Biochemist: What surface of the target does this antibody Fv cover?

Structural biologist: A largely helical face, with neighbouring loops and a strand, on a response regulatory domain-containing protein from Pseudobdellovibrionaceae. The structures and binding effects are model predictions, so experiments might show otherwise.

Biochemist: The target sequence is MVRYIIADDAPFIHEIIKNVMPEGMFEHVGSAYNGLEAIDLVKRTLPDVVFLDFVMPAKSGVEAITEMKQIWPDLKIIGVSTVDNTGIIQMAMRNGMNTFLEKPFTKDTLFEALATVGYVVNSHQKMKESV

The starting Fv is VH: EVQLVQSGPELKKPGASVKVSCKASGYTFTFSFINWVRQAPGQGLEWMGWILVLTGKPTYADDFKGRFVFSLDTSVSTAYLQISSLKAEDTAVYYCERVDNGSNWGQGTLVTVSS VL: DIQVTQSPSSLSASVGDRVTITCITSTDEDFSMNWYQQKPGKVPKLLISGASYLQPGVPSRFSGSGSGTDFTLTISSLQPEDVATYYCLQSGDYSSTFGQGTKVEIK

This is the structural model for those sequences.
């Protein structure tokens, strides 16, 4: 089971992500609503993936990425954001954010982001290929 | 392995145009930034701007608003820098940098502008 | 229109010396400080992001510190392979700016 957390100050985003994620493959292990909570949650759960709203106060979001990666270097960080502030997306990427997911997102774009960080979801009749 | 392979060196006369390519491989191109950076001979690095591949939206440094155009062809995972009305002062090595969980650089493209 | 002043422009030091390079920015708002190394004839390489986050594979003798407008790259014990020009990059919401560079040489 791939263990994930959600860090976003908008509660409805947590519900959307949980409803889309395949429960047979992924386990939600916690939610955080600010950067400090997110860091504590990473420490406590050591998840495989975090969905992180990095536009929660811009500097604290980028600092949280750096600290999460120091605590858990194998963590995959998927930033969740609108693309109207591309500079902060780039700052986050330099600091260890693995990829991003544009709001609003679909099931397909969420799965593409997961695949980018190494978690391929088989949503088709076609056989899933390893490697 | 992430790779950025740039087009070969160019020798141009003042007033001409040049188009530098930066072909990316080994990753999903859509979720990346491409920065363009120049380095005149014996000089430091100069940030020119970036383009977000997802949107095709470029951002230019102030000194590069005008004759410098960033573009993409996503079907071949390639970013482009076009420079029009070339001046002798445009003589430099032009780098593309991919920003995605770190930093990867193309090998650089020397553009020489000489009469 | 953010200004970044990097100092010194060059330095010469012995193997084993502690080396310090400083970048001062014109603003303390909405940016991230990064450090790049460019060895002679090579492409730039990111060493440090977010002022202090050491990139994977970079030797631990490199460190970054600072906040506000003052930022420092430190090489705790200079090695022959550290001969390079070092650049800070201030990365902001809508622009980025390189420092002028610091050429590091061995005495």
């Amino acid at each position: 089971m791939v263990r994930y957390i959600i860090a976003d100050d908008a509660p409805f985003i947590h519900e959307i992500i949980k409803n889309v994620m395949p429960e047979g493959m992924f386990e939600h292990v916690g939610s955080a609503y600010n950067g400090l909570e997110a860091i504590d949650l990473v420490k406590r759960t050591l998840p495989d993936v975090v969905f992180l709203d990095f536009v929660m106060p811009a500097k604290s979001g980028v600092e949280a990425i750096t600290e999460m990666k120091q605590i858990w270097p194998d963590l995959k960080i998927i930033g969740v954001s609108t693309v109207d502030n591309t500079g902060i997306i780039q700052m986050a990427m330099r600091n260890g954010m693995n990829t991003f997911l544009e709001k609003p997102f679909t099931k397909d774009t969420l799965f593409e982001a997961l695949a980018t960080v190494g978690y391929v979801v088989n949503s088709h009749q076609k056989m899933k290929e390893s490697v | 392995e992430v790779q950025l392979v740039q087009s070969g060196p160019e020798l141009k006369k003042p007033g001409a145009s040049v188009k530098v390519s930066c072909k990316a491989s080994g990753y999903t191109f859509t979720f990346s930034f491409i920065n363009w950076v120049r380095q005149a001979p014996g000089q430091g690095l100069e940030w020119m701007g970036w383009i977000l591949v997802l949107t095709g939206k470029p951002t230019y440094a102030d000194d590069f608003k005008g004759r410098f155009v960033f573009s993409l062809d996503t079907s071949v995972s390639t970013a482009y820098l076009q420079i029009s009305s070339l001046k002798a002062e445009d003589t430099a090595v032009y780098y593309c940098e991919r920003v995605d969980n770190g930093s990867n650089w193309g090998q650089g493209t020397l553009v020489t502008v000489s009469s | 229109d953010i200004q970044v002043t990097q100092s010194p422009s060059s330095l010469s030091a012995s193997v084993g010396d502690r080396v310090t390079i400083t970048c001062i920015t014109s603003t303390d708002e909405d940016f991230s400080m990064n450090w790049y190394q460019q060895k002679p004839g090579k492409v730039p390489k990111l060493l440090i992001s977010g002022a202090s986050y050491l990139q994977p594979g970079v030797p631990s003798r490199f460190s970054g510190s600072g906040s506000g407008t003052d930022f420092t790259l430190t090489i705790s014990s200079l090695q022959p392979e550290d001969v390079a020009t070092y650049y800070c990059l201030q990365s902001g919401d809508y622009s980025s700016t390189f420092g002028q560079g610091t050429k590091v040489e061995i005495k």

Numbering is sequential along each chain. Antibody residues carry HC or LC, for heavy or light chain, and unlabelled residues are the target's. What does HC F to I at position 33 do?

Structural biologist: This candidate is expected to be a stronger binder and becomes the reference. In CDR-H1, isoleucine lies against T86, I89 and Q90, as phenylalanine does. The smaller, branched side chain may fit this helix better, though nearby contacts also shift.

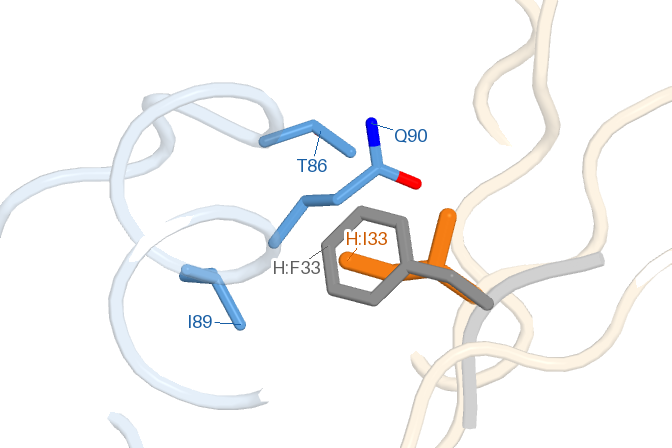
HC F to I at position 33 beside T86, I89 and Q90, with old side chains gray, new ones orange and target residues blue. Each close-up shows one of several predicted models, with close polar atoms joined by dashes; the text follows the consensus of the predictions, so the two can differ.

Biochemist: And LC Y to T at position 53 with S to R at 91?

Structural biologist: A far weaker binder is expected, with no reliable placement on the target. In the reference, LC Y53 rests against T66 and N95, and LC S91 hydrogen-bonds to R94. Arginine beside R94 could be repelled, but losing the ring may also matter.

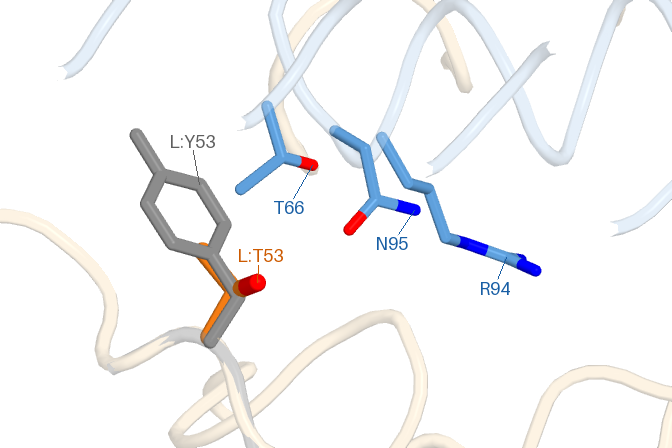
LC Y to T at position 53, overlaid on the reference pose near T66, R94 and N95.

Biochemist: What about CDR-L3, with LC D to W at position 93 and S to R at 96?

Structural biologist: That is expected to be a much weaker binder, and its pose is uncertain. LC D93 ordinarily meets N85 and I88 and makes a backbone hydrogen bond with G87, while LC S96 grazes Q90. Either larger replacement might crowd the helix.

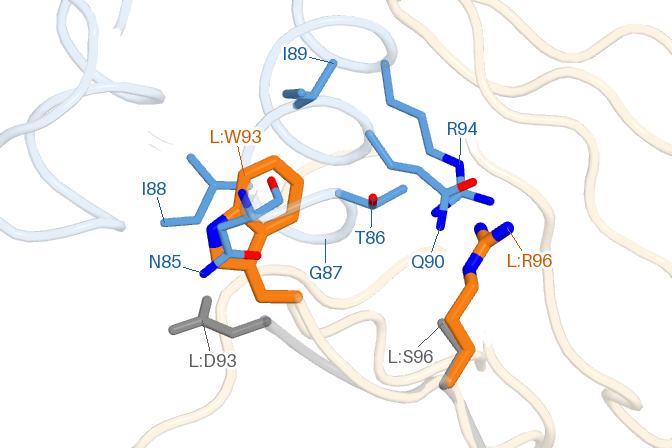
LC D to W at position 93 and S to R at 96, overlaid on the reference pose near G87, I88 and Q90.

Biochemist: LC D to N at position 30?

Structural biologist: Predicted binding is essentially unchanged, so the reference stays. This CDR-L1 aspartate has no lasting contact, and asparagine only brushes M91, suggesting that the charge matters little.

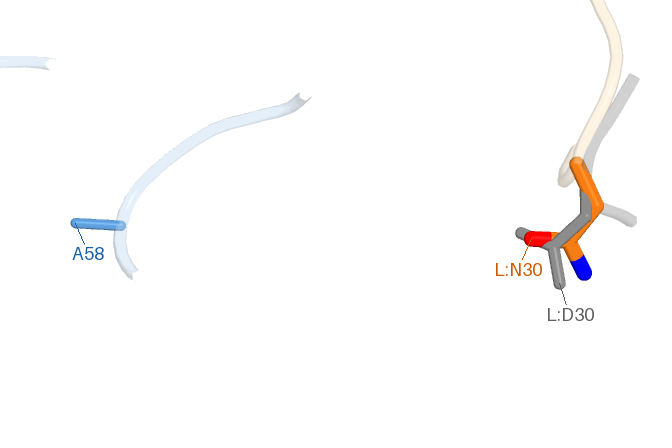
LC D to N at position 30, with A58.

Biochemist: Suppose LC takes F to Y at position 31 and D to Y at 93.

Structural biologist: It is expected to bind about as well, and is not kept. LC 31 remains marginal near M91. LC Y93 trades N85 and I88 for A58 and M91 while preserving the backbone bond to G87, so a ring can be accommodated there.

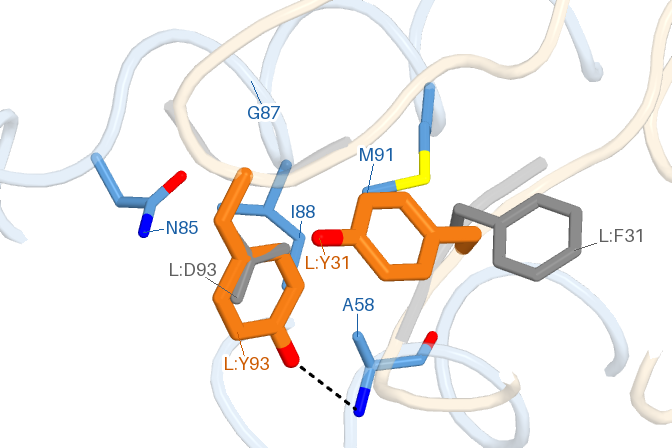
LC F to Y at position 31 and D to Y at 93, near A58, G87 and M91.

Biochemist: How about HC L to H at position 54, HC V to N at 99 and LC N to Y at 34?

Structural biologist: The combination is expected to be a far weaker binder, without a dependable pose. In the reference, HC L54 touches E102, HC V99 nestles against Q90, M93 and R94, and LC N34 skims R94. Lost hydrophobic packing or crowding around R94 could be responsible.

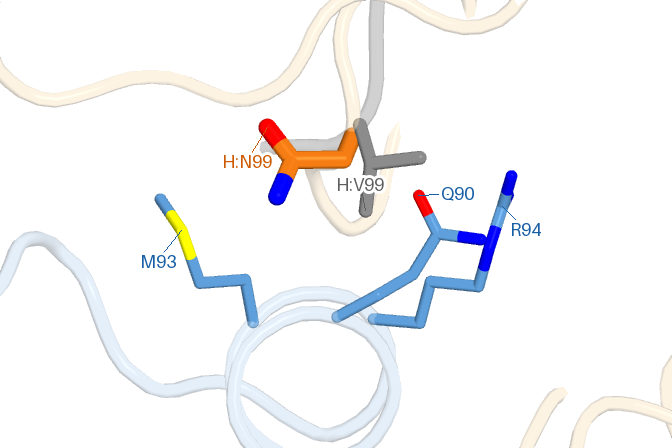
HC V to N at position 99, with Q90, M93 and R94.

Biochemist: And HC L to D at position 52, D to L at 100 and G to A at 102?

Structural biologist: Again a much weaker binder is expected, with no settled pose. The original contacts are light, HC L52 with T86 and the others with M93 and R94, so they explain little. Replacing glycine might distort CDR-H3.

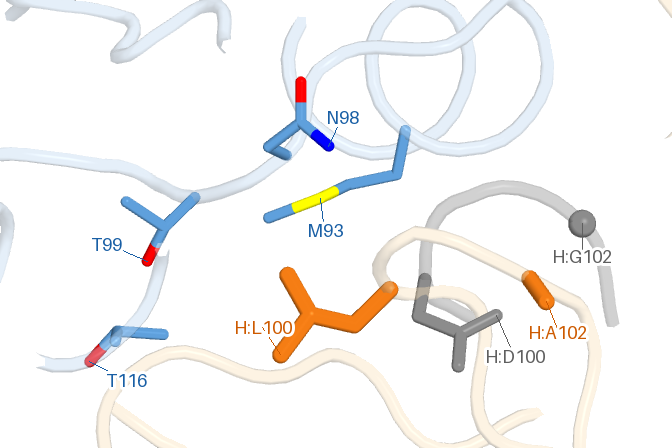
HC D to L at position 100 and G to A at 102, near M93, N98 and T99.

Biochemist: What of HC D to S at position 100 with LC D to L at 30?

Structural biologist: This is expected to be a stronger binder, and both substitutions enter the reference. HC S100 adds a faint contact with M97 to those with M93 and R94, and LC L30 now grazes K59 and M91. Shedding charge near methionines may help, but such slight contacts leave the cause unclear.

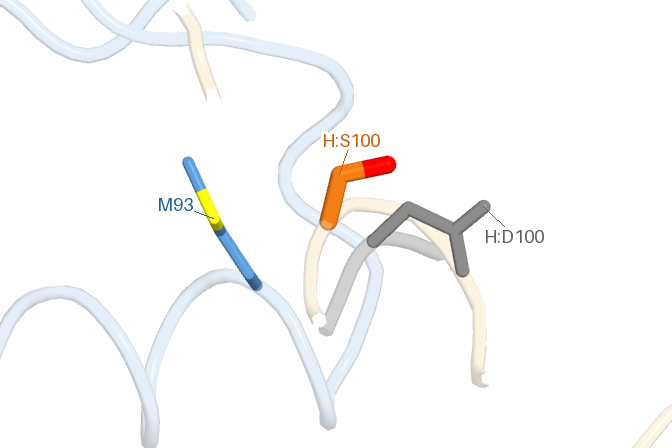
HC D to S at position 100, beside M93.

Biochemist: Next, HC E to M at position 97 and LC L to P at 89?

Structural biologist: We expect a far weaker binder, which cannot be placed with confidence. Methionine cannot reproduce the salt bridge from HC E97 to R94. LC L89 only skims R94, but proline could also disturb the base of CDR-L3.

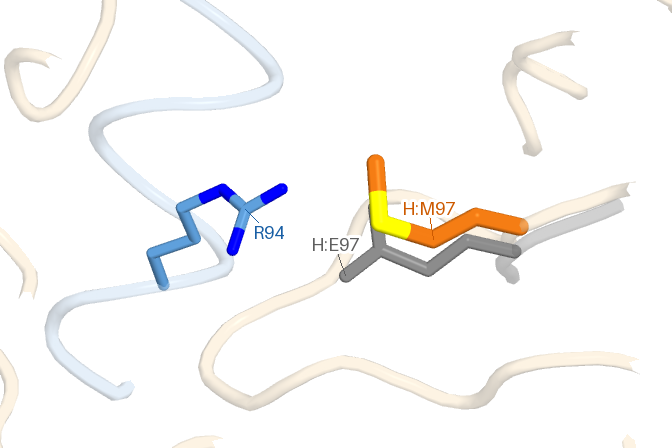
HC E to M at position 97, overlaid on the reference pose beside R94.

Biochemist: HC T to V at position 28 with N to D at 35?

Structural biologist: Expected binding is about level, so neither is retained. HC V28 sits more firmly against T116, and HC 35 exchanges a hydrogen bond to Q90 for a salt bridge to R94. HC F31 and L54 lose contact with F100, perhaps cancelling any gain.

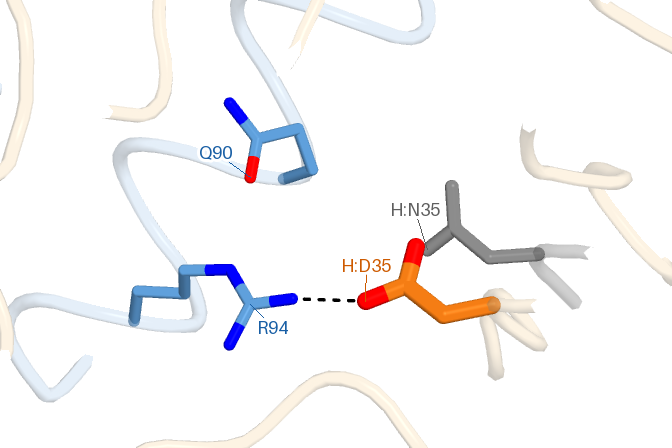
HC N to D at position 35, with Q90 and R94.

Biochemist: What happens with HC F to W at position 31, HC K to H at 57 and LC S to H at 96?

Structural biologist: The candidate is expected to be a weaker binder. Tryptophan keeps F100 and E112 but gives up T99 and T116, possibly fitting less well. HC 57 loses its slight contact with D84. LC H96 hydrogen-bonds to Q90, but LC S91 stops doing so.

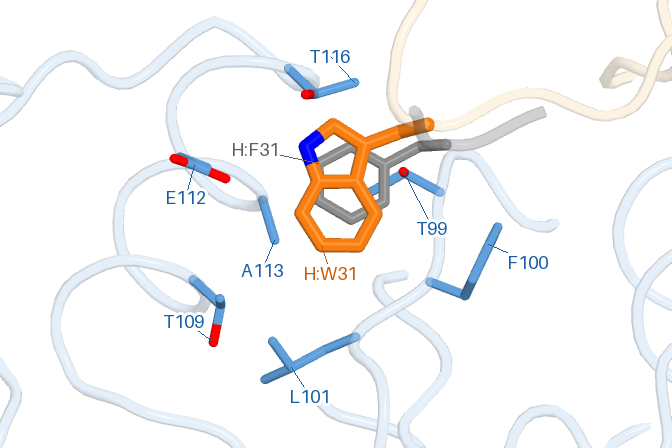
HC F to W at position 31, near T99, F100, E112 and T116.

Biochemist: And HC F to Y at position 31 with L to Y at 54?

Structural biologist: A much stronger binder is expected, and this becomes the reference. Both positions stay against F100. HC Y31 relinquishes T99 and T116 but hydrogen-bonds to E112, while HC Y54 in CDR-H2 reaches V83 and hydrogen-bonds to E102. Tyrosine plausibly suits a hydrophobic patch rimmed by acids, though the two contributions cannot be separated.

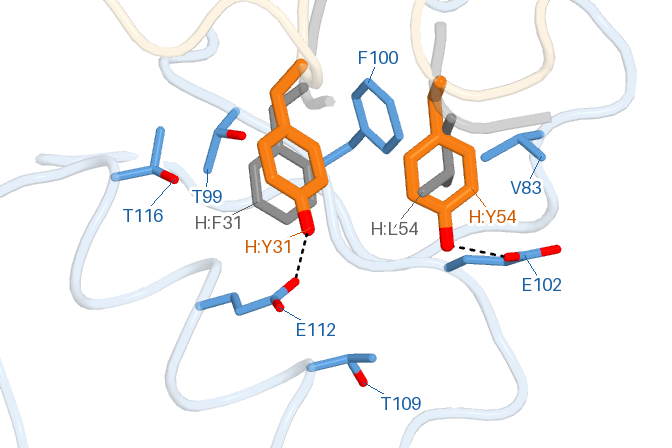
HC F to Y at position 31 and L to Y at 54, near V83, F100, E102 and E112.

Biochemist: HC V to L at position 99 with LC S to V at 32?

Structural biologist: That is expected to be a far weaker binder, lacking a trustworthy pose. In the reference, HC V99 fits against Q90 and R94, and LC S32 against M91. Leucine may be too long, or valine's branching awkward.

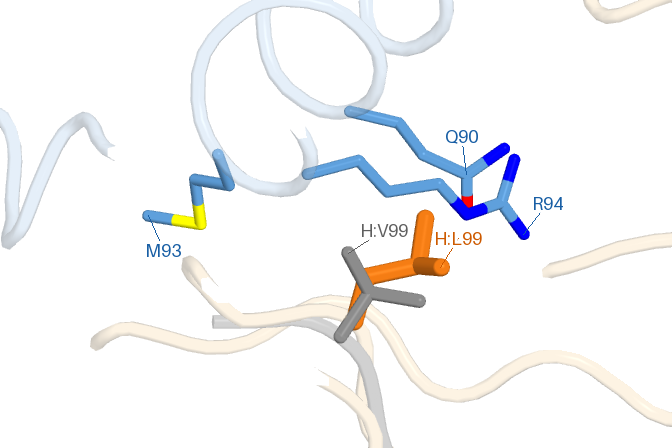
HC V to L at position 99, overlaid on the reference pose near Q90, M93 and R94.

Biochemist: What about LC S to G at position 32 and S to H at 91?

Structural biologist: Here a weaker binder is expected. Glycine loses the M91 contact. Histidine meets G87, Q90 and M91 and bonds to the G87 backbone, but forfeits serine's hydrogen bonds to Q90 and R94, probably a poor trade.

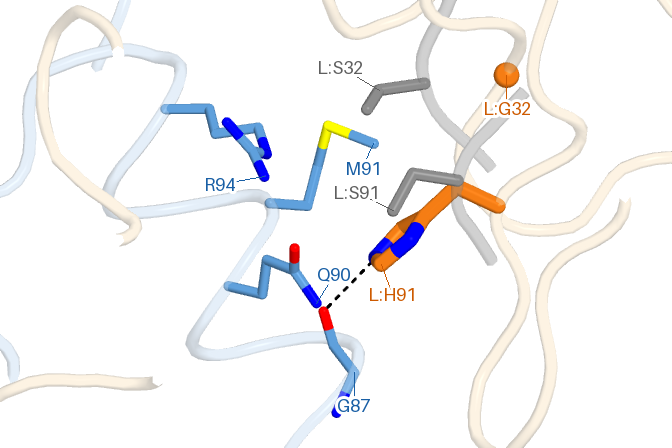
LC S to G at position 32 and S to H at 91, near G87, Q90, M91 and R94.

Biochemist: And HC T to K at position 30, HC N to D at 101 and LC S to R at 32?

Structural biologist: This candidate is expected to be a stronger binder, and all three are kept. HC 30 goes from no lasting contact to a salt bridge with E112. HC 101 turns a glancing contact with N98 into a hydrogen bond. LC R32 stays against M91, while neighbouring LC F31 settles against V62, E63 and M91. Any of these could contribute.

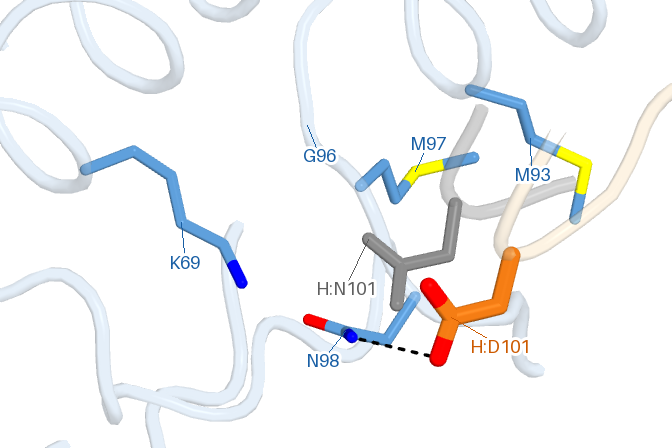
HC N to D at position 101, near M93, G96, M97 and N98.

Biochemist: Which design comes out best overall?

Structural biologist: That last candidate, expected to be a far stronger binder than the start. It carries HC K30, Y31, I33, Y54, S100 and D101, with LC L30 and R32.

Its sequence is VH: EVQLVQSGPELKKPGASVKVSCKASGYTFKYSIINWVRQAPGQGLEWMGWILVYTGKPTYADDFKGRFVFSLDTSVSTAYLQISSLKAEDTAVYYCERVSDGSNWGQGTLVTVSS VL: DIQVTQSPSSLSASVGDRVTITCITSTDELFRMNWYQQKPGKVPKLLISGASYLQPGVPSRFSGSGSGTDFTLTISSLQPEDVATYYCLQSGDYSSTFGQGTKVEIK

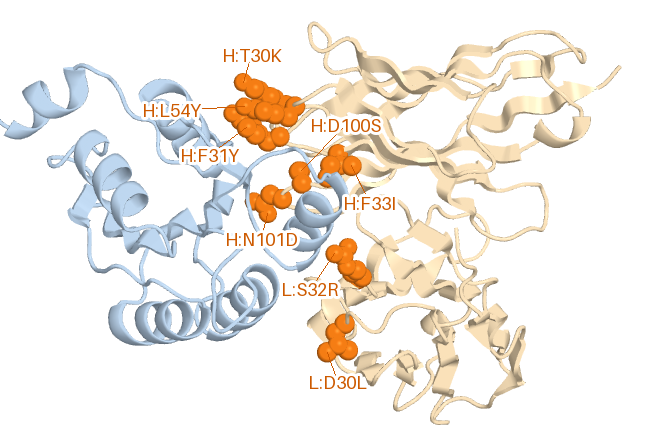
The whole final complex, with the target pale blue, the binder pale orange and side chains that differ from the start as orange spheres.

Biochemist: So what does this target want from a binder?

Structural biologist: The predictions favor compact hydrophobic residues, HC I33 and V99, against the helix running from T86 to R94. They favor polar partners for its side chains: acidic HC E97 and the LC Y36 hydroxyl for R94, HC N35 for Q90, and LC S49 for N95. Around F100, they favor tyrosines at HC 31 and 54 that also reach E112 and E102. Lysine at HC 30, aspartate at HC 101 and a side chain at LC 32 that meets M91 complete the interface.

They argue against removing the acid at HC 97, replacing HC V99, enlarging LC S91 or putting tryptophan at HC 31, although each of those warnings rests on combined substitutions.